User: The target is a polymerase nucleotidyl transferase domain-containing protein from Acidobacteriota.
Target sequence: MSLLPGGRRIILRKRRAGNSSPMQNKSSSSVEVRFLDRDEVIRALREAVAEAKARYPEIVKVYLFGSLVNGTWTAASDADLIVVVRKEFQEFADSCPYQIYTRAIPTDSLVYSETEFEKLASDPTSFVAANLSRALEL
Starting binder sequence: MSEKEFIKRVLKVLDRVEELFEKQGKSITLEDLDKIFKEELGGADSDQKAFARRIAFRLFILIQEDPEEVLEFIEEVREELEEALQ

The two are predicted to dock like this:
Amino acid sequence: MSLLPGGRRIILRKRRAGNSSPMQNKSSSSVEVRFLDRDEVIRALREAVAEAKARYPEIVKVYLFGSLVNGTWTAASDADLIVVVRKEFQEFADSCPYQIYTRAIPTDSLVYSETEFEKLASDPTSFVAANLSRALEL
Amino acid sequence: MSEKEFIKRVLKVLDRVEELFEKQGKSITLEDLDKIFKEELGGADSDQKAFARRIAFRLFILIQEDPEEVLEFIEEVREELEEALQ
């Protein structure tokens, strides 16, 4: 399938299916998620978001979408996040501080400026609008 | 930009990052990656830019934390992009 906005996450997820990774922190969090329910994962994500917002007040909203909110969650799932930042990005690297991290689950953050997010959220054909209908604000 | 043009541009980004990695390894900075991404993908739309930011971040983390996996990651992404051009 296409690597257009709706399909690009699939490429990155194949790396999580094997048990060959020595990524101690991420692997430990994934193993703990297998023993923890979805509500504990969401609590950990809310704590990580609160910490990120305290460090970077320009983060205005964070949404969880994907398998954790649409009922297709497995022990191998990542947390898919949309991060909205009140800042205009001039360089690609300008968005890197806004990646959300927690030990409870691997995360995958899509970072948007607030200006572009607002335009995309009102466009029913956009990736943002398609995923916001089922999203959970953290 | 069109889906096909975007894919071709990302493939070129991957080629340039691979060449830089072979020369510099862990010495690559985020600024080095940003220059490559900006030059090739500056005309991308907002969703394409969000995708590109994910790739740039993932490459930077791999280069710093798991450099032996960088070339495999690049090849996996390249293979999927080339398949998408079919």

Expert: Every structure and binding effect discussed here, however plausible, is a computed prediction and not a measurement.

User: Take K38R first. Lys38 is on the binder's second helix, where it packs against the target's Glu91 and forms a salt bridge with it. Is this a favourable change for binding the target?

Expert: Neutral, by prediction: neither favourable nor harmful. Arg38 keeps both the packing and the salt bridge, probably because either side chain brings the positive charge that Glu91 attracts. The working design keeps Lys38.

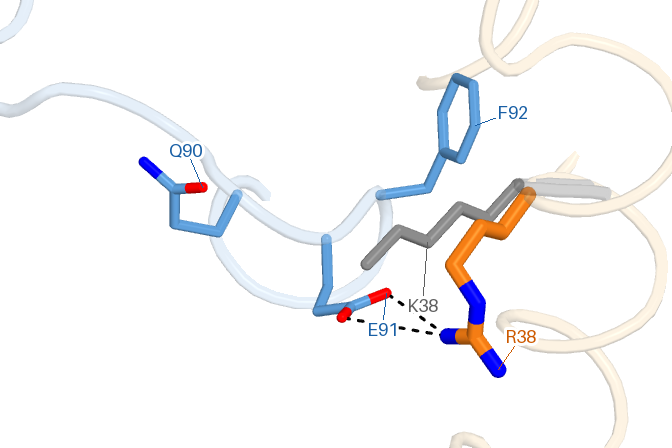
K38R on the binder, with the old side chain in gray, the new one in orange and the target's Gln90, Glu91 and Phe92 in blue. Here and below, any dashes link polar atoms that lie close in one sampled model; the description keeps to bonds found in a majority of the models.

User: Next is A50E. Ala50, on the third helix, packs its small side chain on the target's Tyr112. Tell me plainly, does the change help or harm binding?

Expert: It is predicted to harm it. The model does not settle on a reliable placement for this candidate, so Glu50's contacts can't be read. A longer, charged side chain probably suits this spot poorly. Ala50 stays.

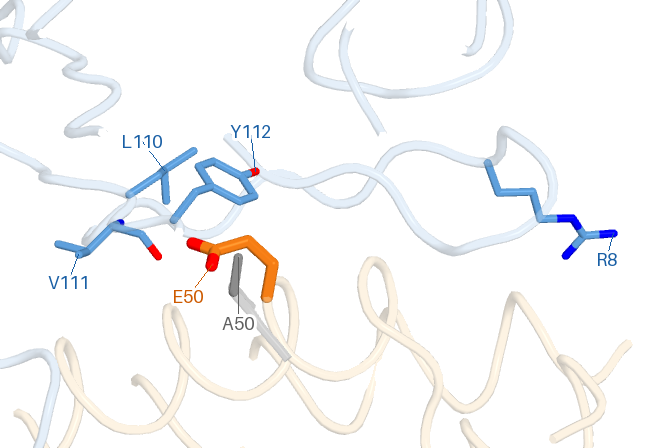
A50E on the binder, with the target's Arg8, Leu110, Val111 and Tyr112.

User: Now S46Y and F57Y together, both on the third helix. Ser46 packs on the target's Glu116, and Phe57 on its Cys96 and Gln99. Would the complex be more or less stable?

Expert: More stable, by prediction, and both changes enter the working design. Tyr46 reaches Glu116, Lys119 and Leu120. Tyr57 keeps the old contacts and adds packing and a hydrogen bond with Tyr101. Larger, aromatic side chains plausibly offer more contact, but the pair was tested together, so neither earns the credit alone.

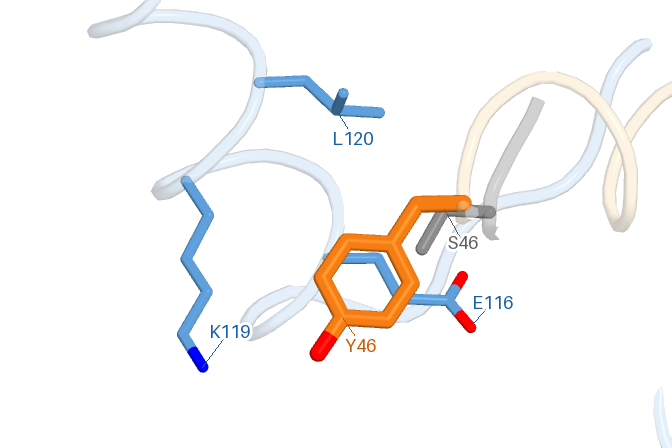
S46Y on the binder, with the target's Glu116, Lys119 and Leu120.

User: What about Y46S with D47E? Tyr46 packs on the target's Glu116, Lys119 and Leu120. Its neighbour Asp47 packs on Leu120 and Phe127, and hydrogen-bonds to Tyr112 and to the backbone of Phe127. Is this candidate expected to keep, gain or lose binding?

Expert: It will likely keep it, at about the same predicted level. Ser46 still packs on Glu116 and Leu120. Glu47 loses the Tyr112 bond but hydrogen-bonds to the backbone of Phe127 and Val128, presumably because it keeps the acidic group. The working design retains Tyr46 and Asp47.

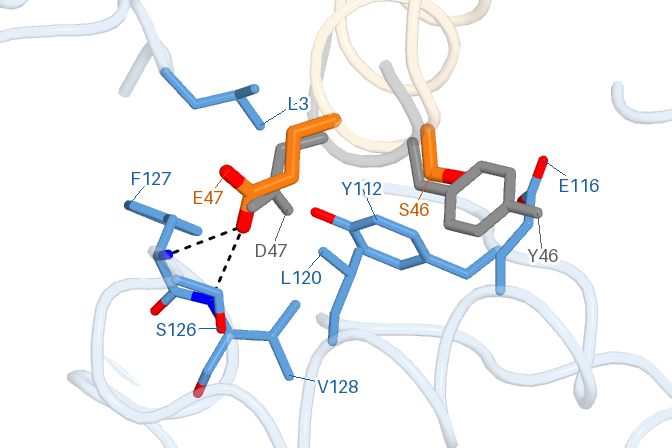
Y46S and D47E on the binder, with the target's Leu3, Tyr112, Glu116, Leu120, Ser126, Phe127 and Val128.

User: Then Y46G alone, which strips away the side chain that packs on the target's Glu116, Lys119 and Leu120. Is that favourable?

Expert: Yes, and the predicted gain is large. Gly46 only grazes Tyr112, Glu116 and Leu120, while the binder's Lys49 now packs on the target's Phe92. Relief from a bulky side chain may contribute, but the contacts don't explain so big an effect. Gly46 joins the working design.

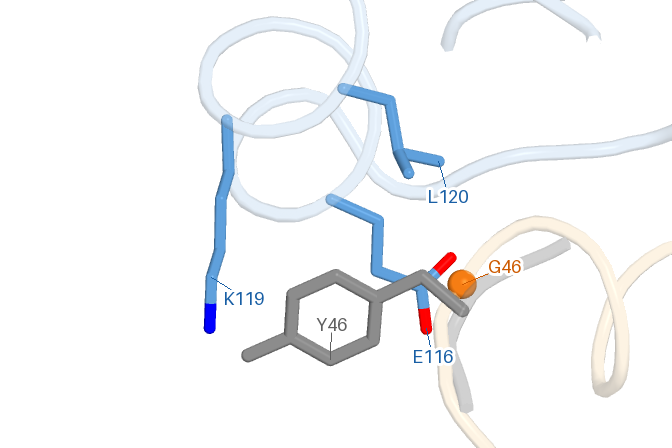
Y46G on the binder, with the target's Glu116, Lys119 and Leu120.

User: Consider D34R, E76A and E80L as a set. Asp34, on the second helix, packs on the target's Glu91 and Ala93 and hydrogen-bonds to the backbone of Phe92 and Ala93, though its charge sits near that of Glu91. On the fourth helix, Glu76 packs on Lys14, while Glu80 packs on Ile10 and hydrogen-bonds to the backbone of Ile11. Do these help or harm?

Expert: They harm, and badly, according to the prediction. No trustworthy placement emerges, so the new contacts are unknown. Losing polar side chains that hold the target's backbone is a possible reason, but the three can't be separated. None is carried forward.

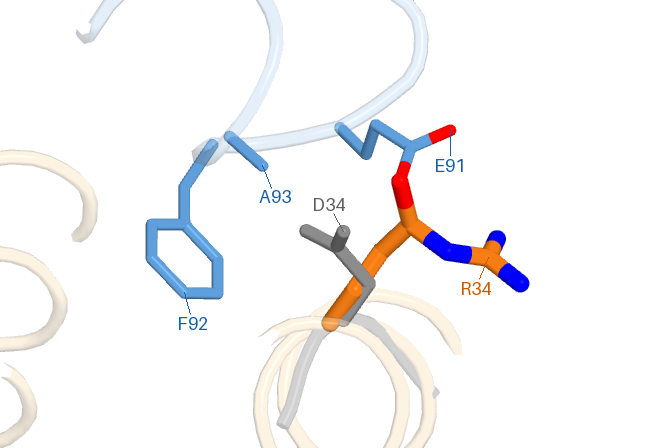
D34R on the binder, with the target's Glu91, Phe92 and Ala93.

User: Back to position 50, with A50I. Ala50 now packs on the target's Leu110 and Tyr112. More stable or less?

Expert: Less stable, by prediction. Ile50 touches the same two residues, but nearby Asp47 loses its hydrogen bond to Tyr112 and its packing on Leu120. The added bulk probably disturbs the fit around it. The working design keeps Ala50.

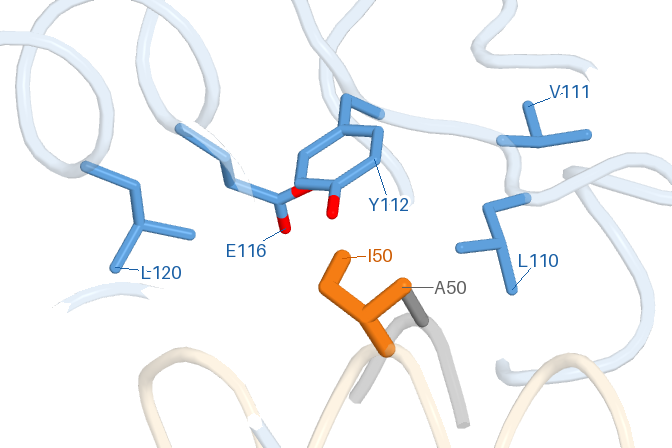
A50I on the binder, with the target's Leu110, Val111, Tyr112, Glu116 and Leu120.

User: Next, L41D, D47M and F73Y together. Leu41, on the second helix, just brushes the target's Phe92. Asp47 hydrogen-bonds to Tyr112 and the backbone of Phe127, and packs on Leu120 and Phe127. Phe73, on the fourth helix, packs on Leu12. Would binding be kept, gained or lost?

Expert: Likely lost, with a large predicted drop. The modelled placement is too uncertain to show what the new residues touch. Met47 cannot replace the charge of Asp47, which may matter, but the blame can't be divided among the three. All are dropped.

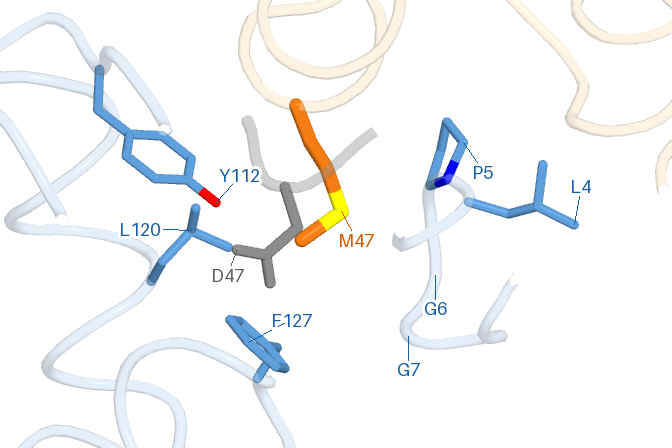
D47M on the binder, with the target's Leu4, Pro5, Gly6, Gly7, Tyr112, Leu120 and Phe127.

User: Now D34N, R54L and I61V. Asp34 hydrogen-bonds to the backbone of the target's Phe92 and Ala93, close to the like charge of Glu91. Arg54, on the third helix, packs on Leu12 and Leu110, forms a salt bridge with Asp108 and hydrogen-bonds to the backbone of Ile10. Ile61, on the same helix, has no steady target contact. Is the set favourable?

Expert: Yes, it is predicted to be favourable, and all three changes are carried forward. Asn34 keeps the backbone bonds without the negative charge beside Glu91, a likely benefit. Leu54 packs on Asp108 and Leu110, while the binder's Arg58 takes up the salt bridge with Asp108. Val61 still touches nothing steadily. The separate contributions remain unknown.

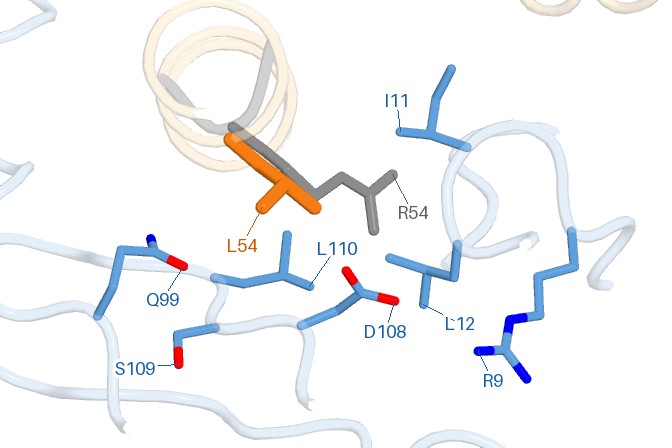
R54L on the binder, with the target's Arg9, Ile11, Leu12, Gln99, Asp108, Ser109 and Leu110.

User: Try A56G, R58Q and E76D. Ala56, on the third helix, has no steady target contact. Arg58, on that helix too, bridges to the target's Asp108 but lies near the like charge of Lys14. Glu76 only grazes Arg16. Help or harm?

Expert: Neither, really; predicted binding is about the same. Gln58 hydrogen-bonds to Asp108 and packs on Leu12, Asp76 forms a salt bridge with Arg13, and Gly56 brushes Phe92. Polar contact with Asp108 survives, which may be why little changes. The working design stays as it was.

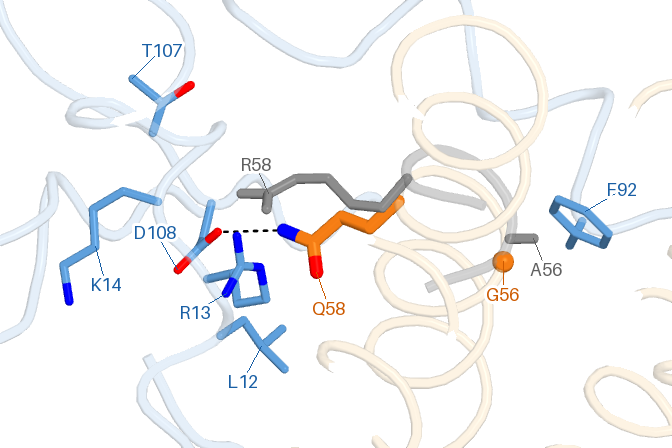
A56G and R58Q on the binder, with the target's Leu12, Arg13, Lys14, Phe92, Thr107 and Asp108.

User: And E83I? Glu83 is on the fourth helix, with no steady contact to the target. Would the complex be more or less stable?

Expert: About equally stable, by prediction. Ile83 packs on the target's Arg8, but a greasy side chain against a charged one probably adds little. Glu83 remains.

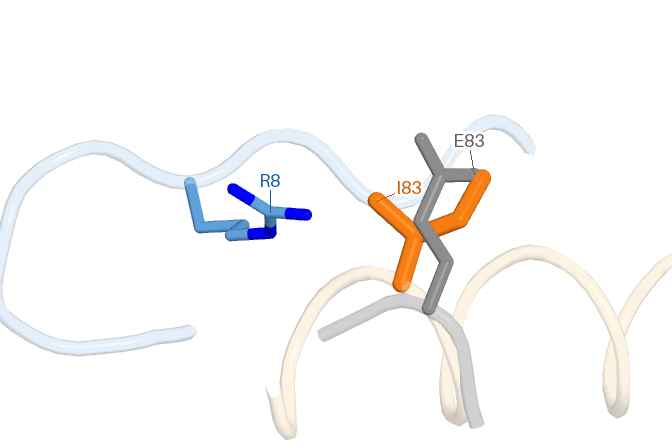
E83I on the binder, with the target's Arg8.

User: D45N is in a loop, and Asp45 has no steady target contact either. Keep, gain or lose?

Expert: Likely to keep binding, at much the same predicted level. Asn45 makes no steady contact, which fits the small effect. Elsewhere, the binder's Glu80 loses a salt bridge with the target's Arg13. Asp45 stays.

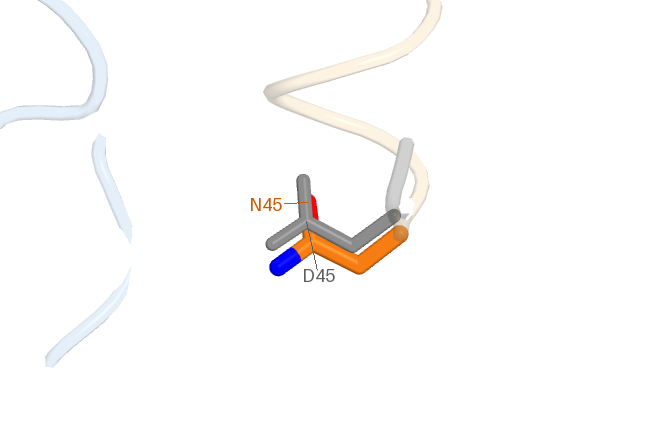
D45N on the binder, with no target residue close enough to be drawn.

User: Now K38L, R53Y and R58D. Lys38 has its salt bridge with the target's Glu91. Arg53, on the third helix, packs on Phe89, Phe92 and Ser95, bridges to Glu116 and hydrogen-bonds to the backbone of Val111. Arg58 bridges to Asp108. Is this favourable?

Expert: No, it is predicted to be unfavourable. Leu38 packs on Glu91 without a salt bridge. Tyr53 still packs on the phenylalanines but loses Glu116 and the Val111 backbone, and Asp58 sets a negative charge near Asp108. Lost charge pairing is the likely theme, though the shares are unclear. The working design keeps all three original residues.

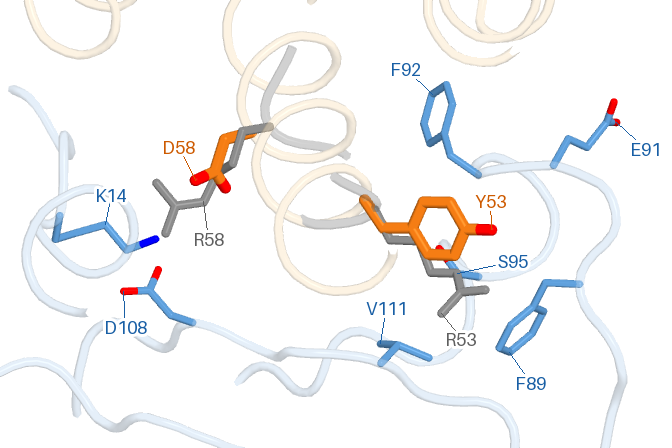
R53Y and R58D on the binder, with the target's Lys14, Phe89, Glu91, Phe92, Ser95, Asp108 and Val111.

User: What of D47K with E80S? Asp47 hydrogen-bonds to the target's Tyr112 and the backbone of Phe127, and packs on Leu120 and Phe127. Glu80 packs on Ile10 and bridges to Arg13. Do they help or harm?

Expert: They harm, with a large predicted loss. The binder shifts on the target. Lys47 now packs on Pro5 and hydrogen-bonds to its backbone, giving up Asp47's former partners, while Ser80 packs on Ile10 and bonds to the backbone of Ile11. Reversing the charge at 47 may be costly, but the pair isn't separated. Neither is kept.

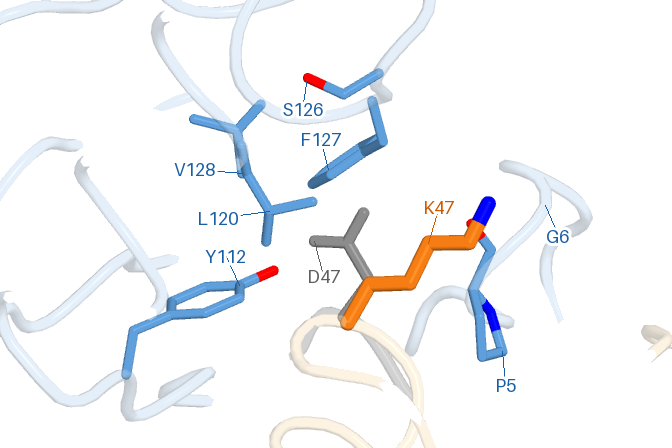
D47K on the binder, with the target's Pro5, Gly6, Tyr112, Leu120, Ser126, Phe127 and Val128.

User: Then K38R, G46A and D47E. Lys38 bridges to the target's Glu91, Gly46 grazes Tyr112, Glu116 and Leu120, and Asp47 holds Tyr112 and the Phe127 backbone. More or less stable?

Expert: About equally stable, by prediction. Arg38 keeps its salt bridge, Ala46 packs lightly on Glu116 and Leu120, and Glu47 keeps Asp47's bonds and adds the backbone of Val128. Each swap preserves charge or small size, a likely reason for the tie. The working design is unchanged.

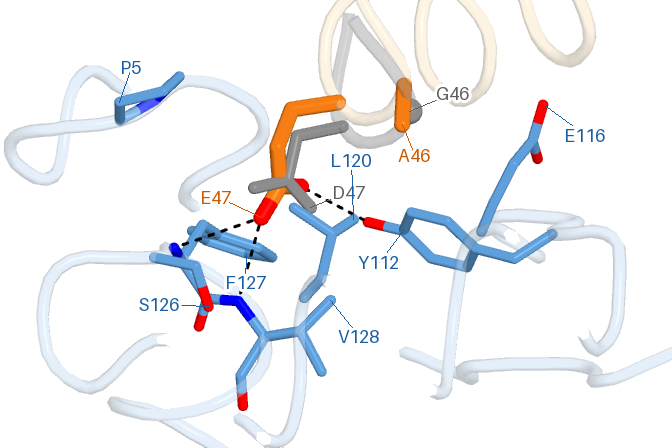
G46A and D47E on the binder, with the target's Pro5, Tyr112, Glu116, Leu120, Ser126, Phe127 and Val128.

User: And K38N, D47E and R53K, starting from those same contacts at 38 and 47, with Arg53 bridging to the target's Glu116? Keep, gain or lose?

Expert: Likely to lose binding, and by a large predicted margin. Asn38 has only a hydrogen bond to Glu91, plus packing on Phe92. Glu47 loses Tyr112, and Lys53 loses the Glu116 bridge while keeping its other contacts. Weaker charge pairing may be to blame, but the three can't be told apart. None is adopted.

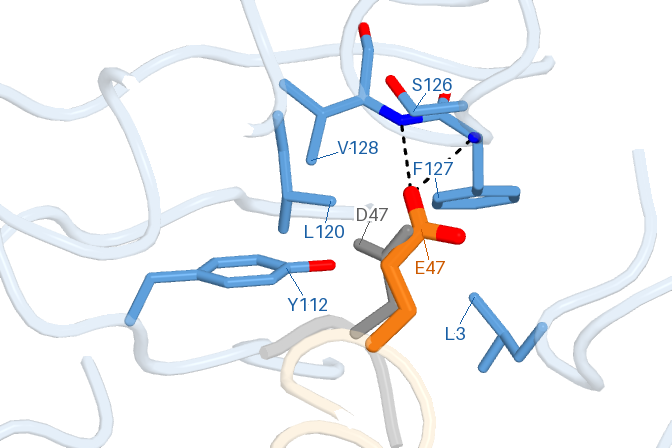
D47E on the binder, with the target's Leu3, Tyr112, Leu120, Ser126, Phe127 and Val128.

User: Consider E3D and F51L. Glu3, on the first helix, packs on the target's Pro5. Phe51, on the third, packs on Leu3 and Ile11. Favourable?

Expert: Neutral, by prediction. Asp3 still packs on Pro5, and Leu51 packs on Leu3, Leu4 and Ile10. One nonpolar side chain probably substitutes well for another here. Glu3 and Phe51 remain.

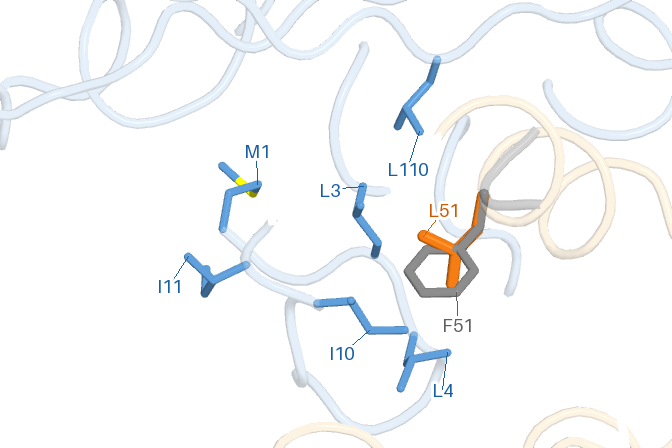
F51L on the binder, with the target's Met1, Leu3, Leu4, Ile10, Ile11 and Leu110.

User: And E76D by itself, where Glu76 grazes the target's Arg16?

Expert: It neither helps nor harms, as far as the prediction shows. Asp76 grazes Lys14 instead, and the binder's Glu80 loses its salt bridge with Arg13. The charge is unchanged and the contact slight either way, which may be why. Glu76 stays.

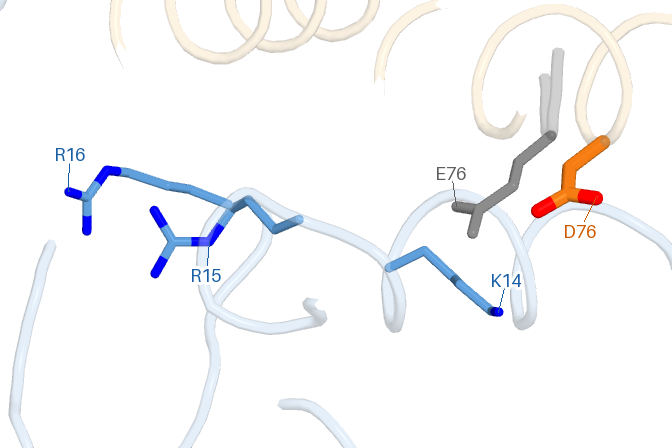
E76D on the binder, with the target's Lys14, Arg15 and Arg16.

User: Which design comes out best, then?

Expert: The one reached with D34N, R54L and I61V, which also carries S46G and F57Y relative to the start. It is predicted to bind far better than the starting design.
Final binder sequence: MSEKEFIKRVLKVLDRVEELFEKQGKSITLEDLNKIFKEELGGADGDQKAFARLIAYRLFVLIQEDPEEVLEFIEEVREELEEALQ

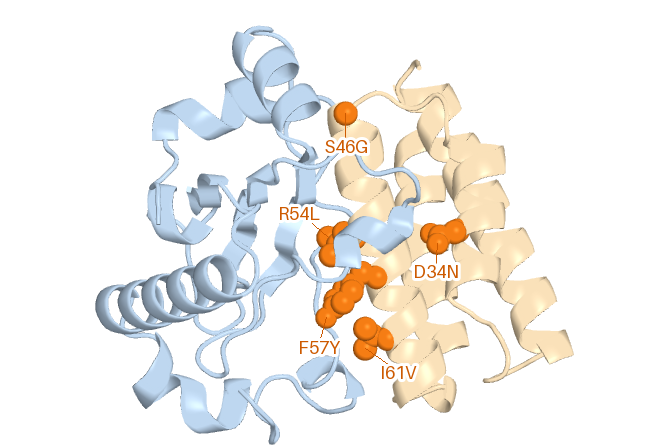
The whole final complex, with the target in pale blue, the binder in pale orange and the side chains that differ from the start as orange spheres.

User: So what does this target want from a binder?

Expert: The predictions favor a third helix that fits closely and carries the right charges. The clearest lesson is at 50, where Ala is preferred and both Glu and Ile, each tested alone, are predicted to weaken binding. Position 46 also favors a small residue: Gly far outranks Tyr, and Ala is tolerated in a group.

At 47, an acidic side chain suits Tyr112 and the Phe127 backbone. Asp is the safest choice. Glu passes in two groups but appears in one that fails, and the groups with Met or Lys do badly. At 38, a positive charge answers Glu91, and Lys and Arg look interchangeable. Arg53 serves Glu116, the Val111 backbone and the target's phenylalanines. Groups that replace it lose predicted binding, though always alongside other changes.

Asn34 can hold the backbone of Phe92 and Ala93 without a charge beside Glu91. Leu54 offers a nonpolar face to Leu110, while Arg or Gln at 58 can reach Asp108. Position 51 accepts Phe or Leu, and Tyr57 packs on Cys96 and Gln99. The support at 34, 54, 57 and 58 comes from combined changes, so it is weaker.

Avoid bulk at 50, a positive charge at 47 and a negative one facing Asp108. Positions 45, 76 and 83 appear forgiving, so changes there are expected to matter little.